The starting design was a 72-residue minibinder that laid two helices against an OmpR/PhoB-type domain-containing protein from Methylobacteriaceae. All structures and binding effects here were predicted rather than measured, and may be mistaken.

Target sequence: MNAHAHNLTRSQVVALLEERDTLREQIRQLEEALRPTIILPRAWRLTRRESDFLNVLRAAAPNVVHRERMLIALYGTWDDAPEQKITDVYLCKVRRKLMEAQARIEIETVWGRGWRLSPESVVRFDEAVADYRDSFGLALDRRAA

Starting design: GLSPEEEADKQRRIKTQQVYLRMFAEQIQNSKEELAMKGISKGGRKDNENAIRFFEKSTRDSTAKIEALEAL

Backbone model:
């Protein structure tokens, strides 16, 4: 219990809740604006949301991304979040598409916590992204040069 | 009857659920398009059918939440 809250009036509590909601929305908007956009190989056939899922895992690697944190990252809210099982649907689809593309990228389940990319998969992810960027981005770089 | 701050919270929560409904519809459409793809694997078909079923349930749940909020 916060000692400062012990003496607050009802109107002061309401004002604090409104500021909290405002600050949460501002944080969400800033996080979306700062989220790195990594262009993933087209051969992986990931949709935008599926790409976001995998990119969250890469950004956190080697750390585990908890299911609740993944849900917030994908849907951008802390209150009224959709069912956490929604992230399991993304996991299943991403794993299958990576397997069928022979990307050799493993998403490890850490039971009771969430998911992470194995260290070997981080290396393979980075190599695949760099190779794809070189095939696409060399054309862009040659135009700039 | 709701106070101004309660009405604002209600409308914010309805808007959040409406965003989710659009996202669920997008996922259902993506899965339907994948099911129509030539050469889809048996596992790919199963994953997309499960996704459609799951997001259809999610749609019903969010719709029910909106209806409950509108009744306040």
């Amino acid at each position: 219990m916060n000692a400062h809250a012990h003496n607050l009036t009802r109107s002061q509590v309401v004002a604090l809740l409104e500021e909290r909601d405002t600050l949460r929305e501002q944080i969400r908007q800033l996080e979306e604006a700062l989220r790195p956009t990594i262009i993933l190989p087209r051969a992986w056939r990931l949709t935008r949301r599926e790409s976001d899922f995998l990119n969250v895992l890469r950004a956190a690697a080697p750390n585990v991304v908890h299911r609740e944190r993944m849900l917030i990252a994908l849907y951008g809210t802390w209150d009224d979040a959709p069912e956490q099982k929604i992230t399991d649907v993304y996991l299943c689809k991403v794993r299958r598409k990576l397997m069928e593309a022979q990307a050799r990228i493993e998403i490890e389940t850490v039971w009771g916590r969430g998911w992470r990319l194995s260290p070997e998969s981080v290396v393979r992810f980075d190599e695949a992204v760099a190779d794809y960027r070189d095939s696409f981005g060399l054309a862009l770089d040659r135009r700039a040069a | 009857g709701l106070s101004p701050e309660e009405e604002a919270d209600k409308q914010r929560r309805i808007k959040t659920q409406q965003v989710y409904l659009r996202m669920f519809a997008e996922q259902i459409q993506n899965s339907k398009e994948e099911l129509a793809m030539k050469g889809i694997s048996k596992g790919g078909r199963k994953d997309n059918e499960n996704a459609i079923r799951f997001f259809e349930k999610s749609t019903r749940d969010s719709t029910a939440k909106i209806e409950a909020l509108e009744a306040l």

Binder helix 1 ran past target Y75, P82, R49 and Y90. Helix 2 lay along the target helix bearing I86, V89, K93 and R96.

The first mutant combined Q27N, S41R and K57I. Binder Q27 in helix 1 had rested on target R49 and Y90, loop residue S41 had hydrogen-bonded to target E100, and K57 in helix 2 had paired with target E83. It scored far below the starting design. N27 hydrogen-bonded to Y90 but left R49, while R41 and I57 found no lasting partners. Giving up several polar contacts probably hurt.

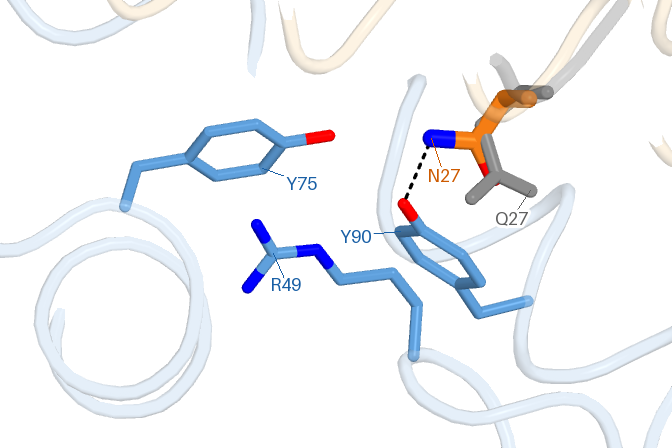
Q27N beside target R49, Y75 and Y90, with the old side chain gray, the new one orange and target residues blue. In every panel, a dashed line is a polar contact in that particular model; the text follows the consensus of the predictions, so the two can differ.

G44S and F54G both changed helix 2, where G44 had grazed target R96 and E100, and F54 had covered target E83, K85, I86 and V89. The pair came out ahead in the prediction and became the running best. S44 hydrogen-bonded to E100, G54 held no contact, and binder Y20 and G43 each lost a hydrogen bond. The new serine bond or the removal of a bulky ring may have helped, but the two were not separated.

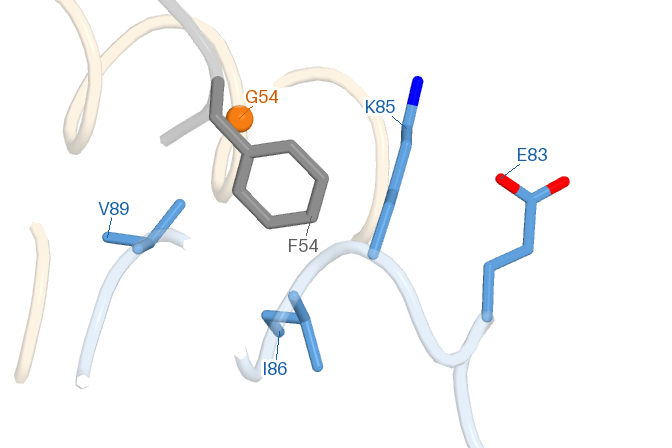
F54G with target E83, K85, I86 and V89.

Next came R13Y, Y20M and N30S in helix 1. R13 had formed a salt bridge with target D80, Y20 had nestled against target Y75, A81 and P82, and N30 had touched target T47. This mutant scored far below the running best. The binder shifted, Y13 and S30 only brushed their partners, and M20 kept just P82. Binder F24 also left Y75 and P82, suggesting that the aromatic cluster had loosened.

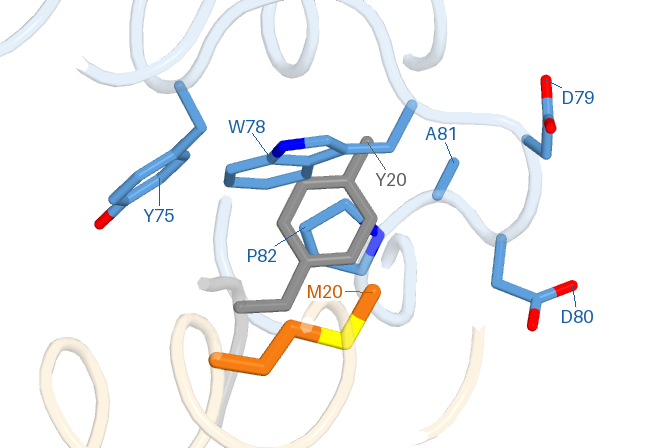
Y20M near target Y75, W78, D79, D80, A81 and P82.

F24Y added a hydroxyl to a helix 1 ring that sat against target Y75, P82 and I86. In the prediction it fell far behind. Y24 kept P82 and I86 but lost Y75, and binder R13 lost its salt bridge to target D80. This largely nonpolar spot likely had little room for a hydroxyl.

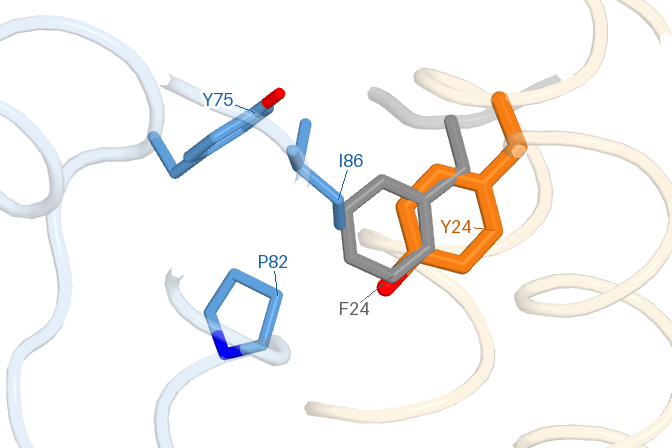
F24Y among target Y75, P82 and I86.

G43R and S44R placed two arginines at the start of helix 2, where G43 had skimmed target R96 and S44 had bonded to target E100. The result scored far below the running best. No reliable binding arrangement emerged, so there were no contacts to interpret. Added bulk and positive charge near target R96 and K97 were plausible causes.

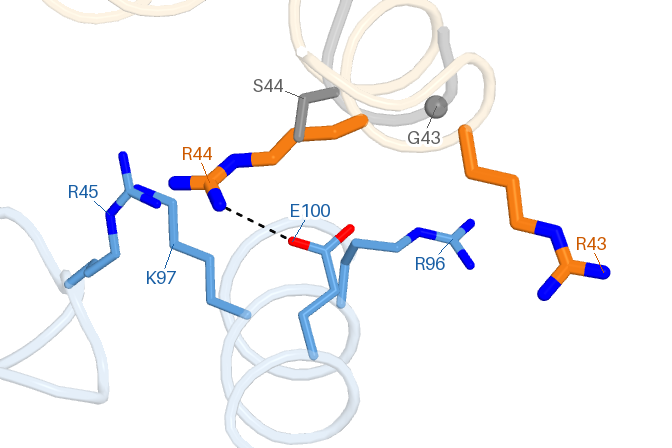
G43R and S44R with target R45, R96, K97 and E100.

Y20M was then paired with F55L. Y20 had contacted target Y75, A81 and P82, while F55 in helix 2 had lain on target I86, V89 and Y90. The mutant came out behind in the prediction. The binder shifted, M20 moved to target W78, L55 lost Y90, and binder F24 again left Y75 and P82. Flexible aliphatic chains may have been poor substitutes for the flat rings.

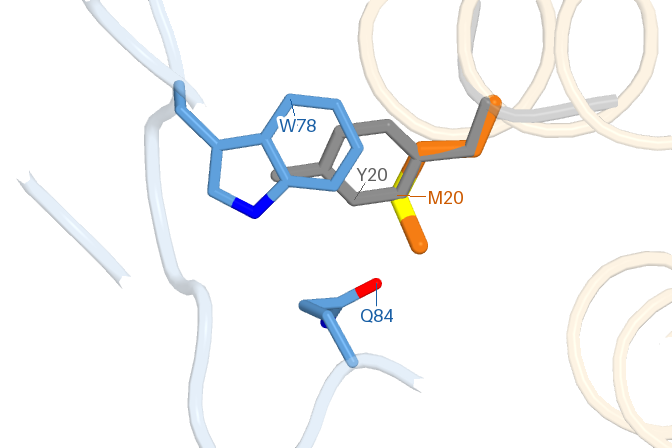
Y20M with target W78 and Q84, the old binder overlaid on the new pose.

G54V gave a side chain to a helix 2 position that had no stable target contact. It scored above the running best and was carried forward. V54 settled on target K85, I86 and V89, although binder F55 lost V89. A compact hydrophobic group probably covered this patch better than glycine, which also tends to destabilize helices.

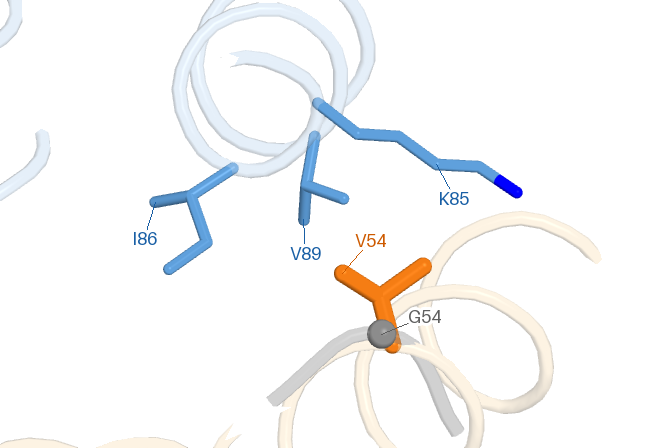
G54V beside target K85, I86 and V89.

Another mutant carried R12H, R13M and Q27T in helix 1. R12 had sat near the like-charged target R20, R13 had paired with target D80, and Q27 had leaned on target R49 and Y90. The prediction put it behind. H12 hydrogen-bonded to target R24 and T27 to Y90, but M13 made no lasting contact. Losing the D80 and R49 contacts may have outweighed those gains.

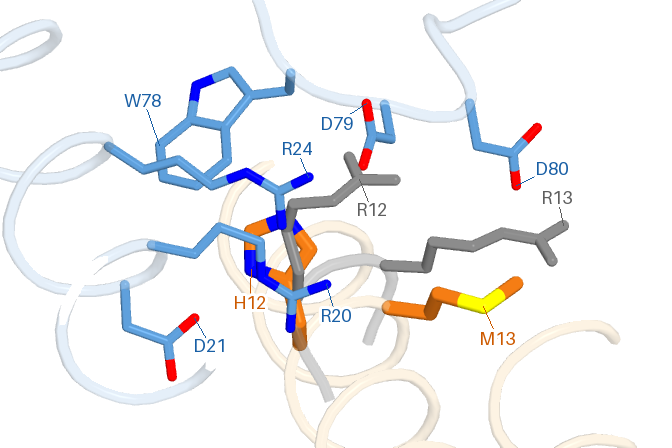
R12H and R13M near target R20, D21, R24, W78, D79 and D80.

Y20E and N48Y replaced the ring lying on target Y75, T77, A81 and P82, and a helix 2 hydrogen bond to target K93. Together they scored far below the running best. The binder adopted a different pose, with E20 paired to target R133 and Y48 grazing target T47 and R48. Either a charge in the aromatic cluster or a large ring at 48 could have dislodged it.

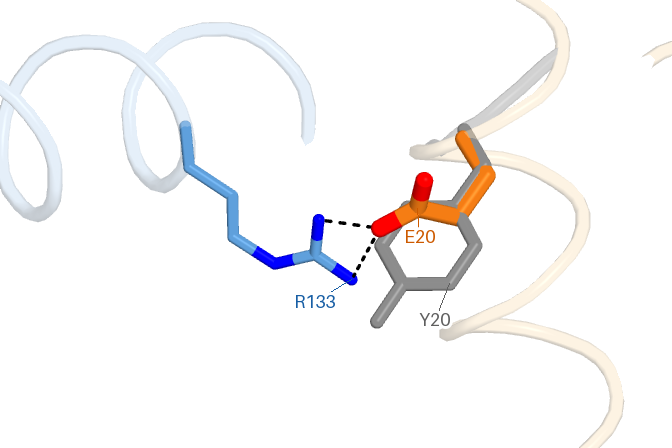
Y20E with target R133, the old binder overlaid on the new pose.

A8K and T16R lengthened two helix 1 residues that had only brushed target D21 and T77, respectively. The mutant scored about level with the running best and was not kept. R16 leaned on T77, K8 found no steady partner, and binder M23 lost target R49. Neither new charge formed a salt bridge, perhaps explaining the lack of gain.

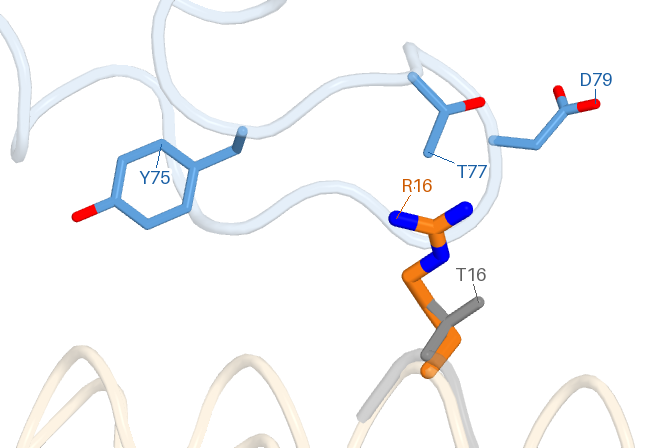
T16R beside target Y75, T77 and D79.

R12V, S41Y and F55L were tried together. R12 had been near target R20, S41 had bonded to target E100, and F55 had touched target I86 and Y90. This combination came out behind in the prediction. The pose shifted, V12 just reached target R24, and L55 kept only I86. Neither Y41 nor binder S44 held E100, so weakened contacts at both E100 and Y90 may have contributed.

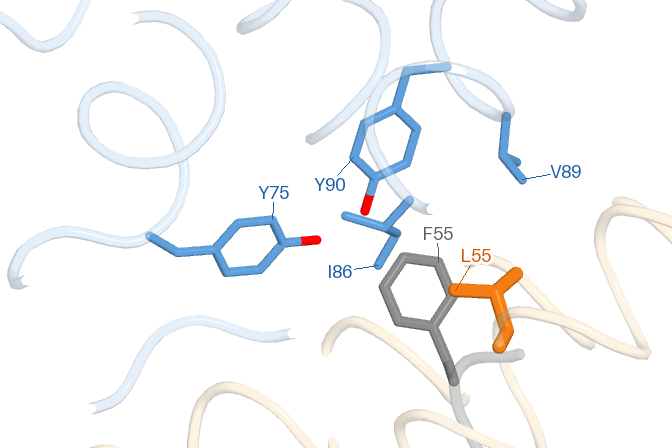
F55L with target Y75, I86, V89 and Y90.

N50E put an acid in helix 2 where asparagine had lightly touched target V89. The prediction was essentially unchanged, and the edit was dropped. E50 formed a salt bridge with target K85, but such pairs often add little when exposed to water.

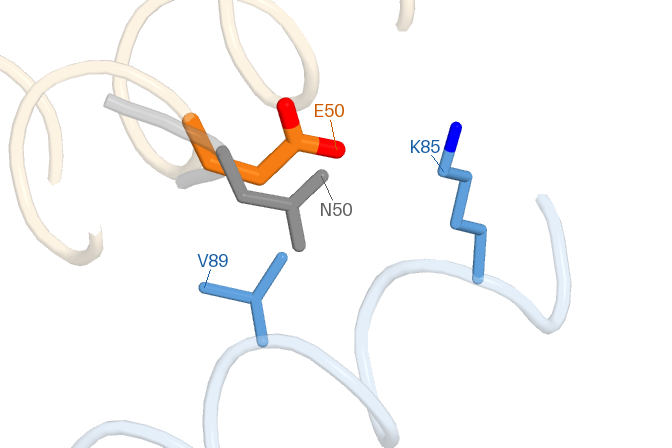
N50E near target K85 and V89.

A51V enlarged a helix 2 residue in slight contact with target V89 and K93. It scored below the running best. V51 pressed against both, while binder S31 lost its hydrogen bond to K93. The contacts alone did not settle the cause, though valine's branch next to the backbone may have fitted awkwardly here.

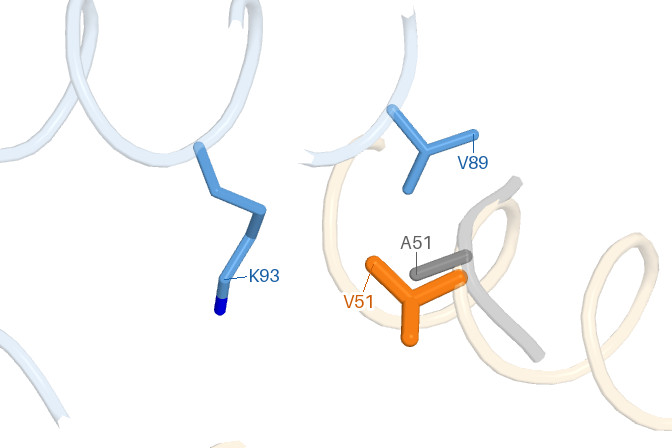
A51V beside target V89 and K93.

M23F, E34L and S44Q followed. In helix 1, M23 had rested on target R49 and Y75, and E34 had bridged target K93 and K97 despite nearby target E50. S44 had bonded to target E100. The mutant landed far behind in the prediction. Its placement was too uncertain to assign contacts, but crowding at 23 or 44 and the lost salt bridges were possible reasons.

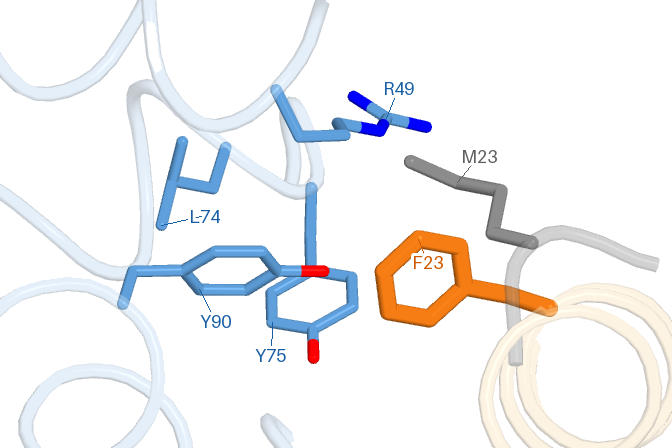
M23F with target R49, L74, Y75 and Y90.

E5D shortened an acid near the start of helix 1 that had touched target L17. It scored roughly the same as the running best and was set aside. D5 hydrogen-bonded to target S11 and touched target V14, apparently trading one peripheral contact for others of similar value.

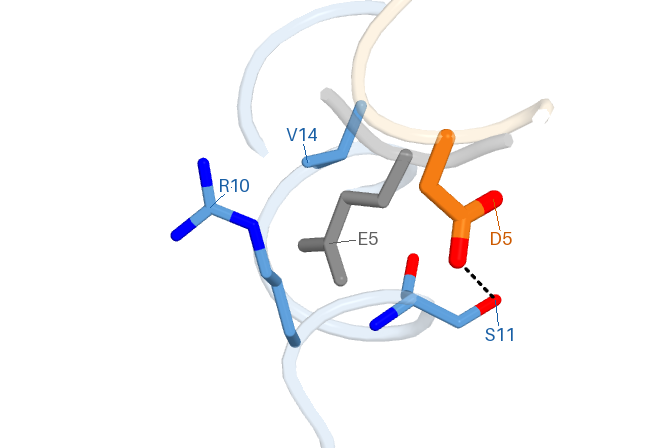
E5D near target R10, S11 and V14, the old binder overlaid on the new pose.

V19R, Q27D and A51L spanned both helices. V19 had lacked a stable partner, Q27 had lain on target R49 and Y90, and A51 had grazed target V89 and K93. The mutant came out ahead in the prediction and became the running best. R19 hydrogen-bonded to the backbone of target Y75. D27 bonded to Y90 and formed a salt bridge with R49, as did binder E26. L51 covered V89 and K93, and binder S31 lost its bond to K93, both as with valine. The acidic pairing around R49 may have helped, but no edit was isolated.

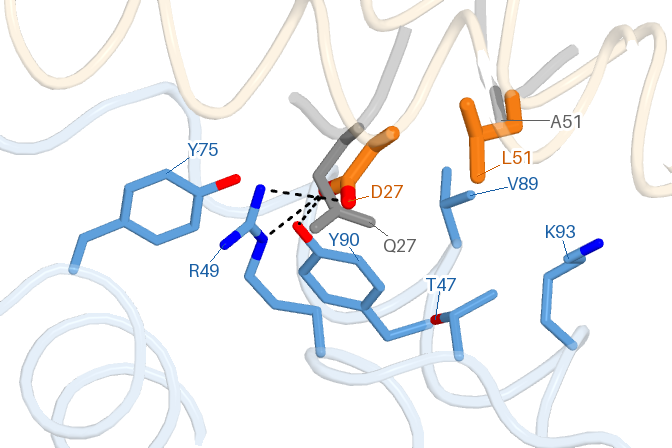
Q27D and A51L with target T47, R49, Y75, V89, Y90 and K93.

That mutant was the best overall, carrying V19R, Q27D, G44S, A51L and F54V. It scored far above the starting design, with a confidently predicted interface.

Final design: GLSPEEEADKQRRIKTQQRYLRMFAEDIQNSKEELAMKGISKGSRKDNENLIRVFEKSTRDSTAKIEALEAL

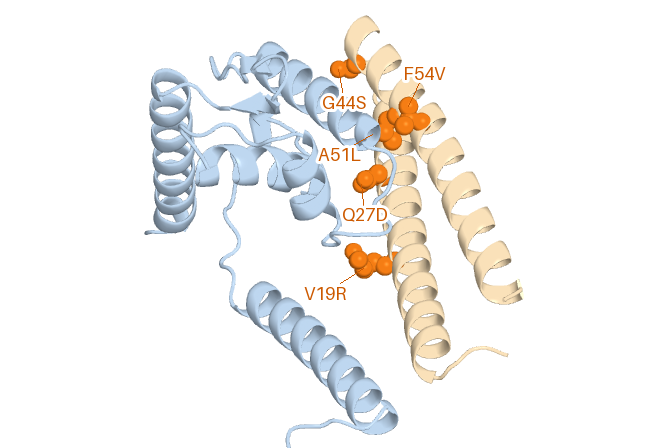
The final complex, with the target pale blue, the binder pale orange and side chains that differ from the start as orange spheres.

For this target, the predictions favored a hydrophobic center: binder Y20, M23 and F24 around target Y75 and P82, and binder L51, V54 and F55 along target I86, V89 and Y90. Single edits supported phenylalanine over tyrosine at 24, valine over glycine at 54, and alanine over valine at 51.

Evidence for the polar rim came from combined edits. The favored design matched binder R13 to target D80, R19 to the target Y75 backbone, D27 to target R49, E34 to target K93 and K97, N48 to target K93, and K57 to target E83, with small serines at 41 and 44 facing target E100. The predictions argued against combinations that removed the rings at 20 or 55, broke those salt bridges, or put bulky residues at 41, 43 or 44.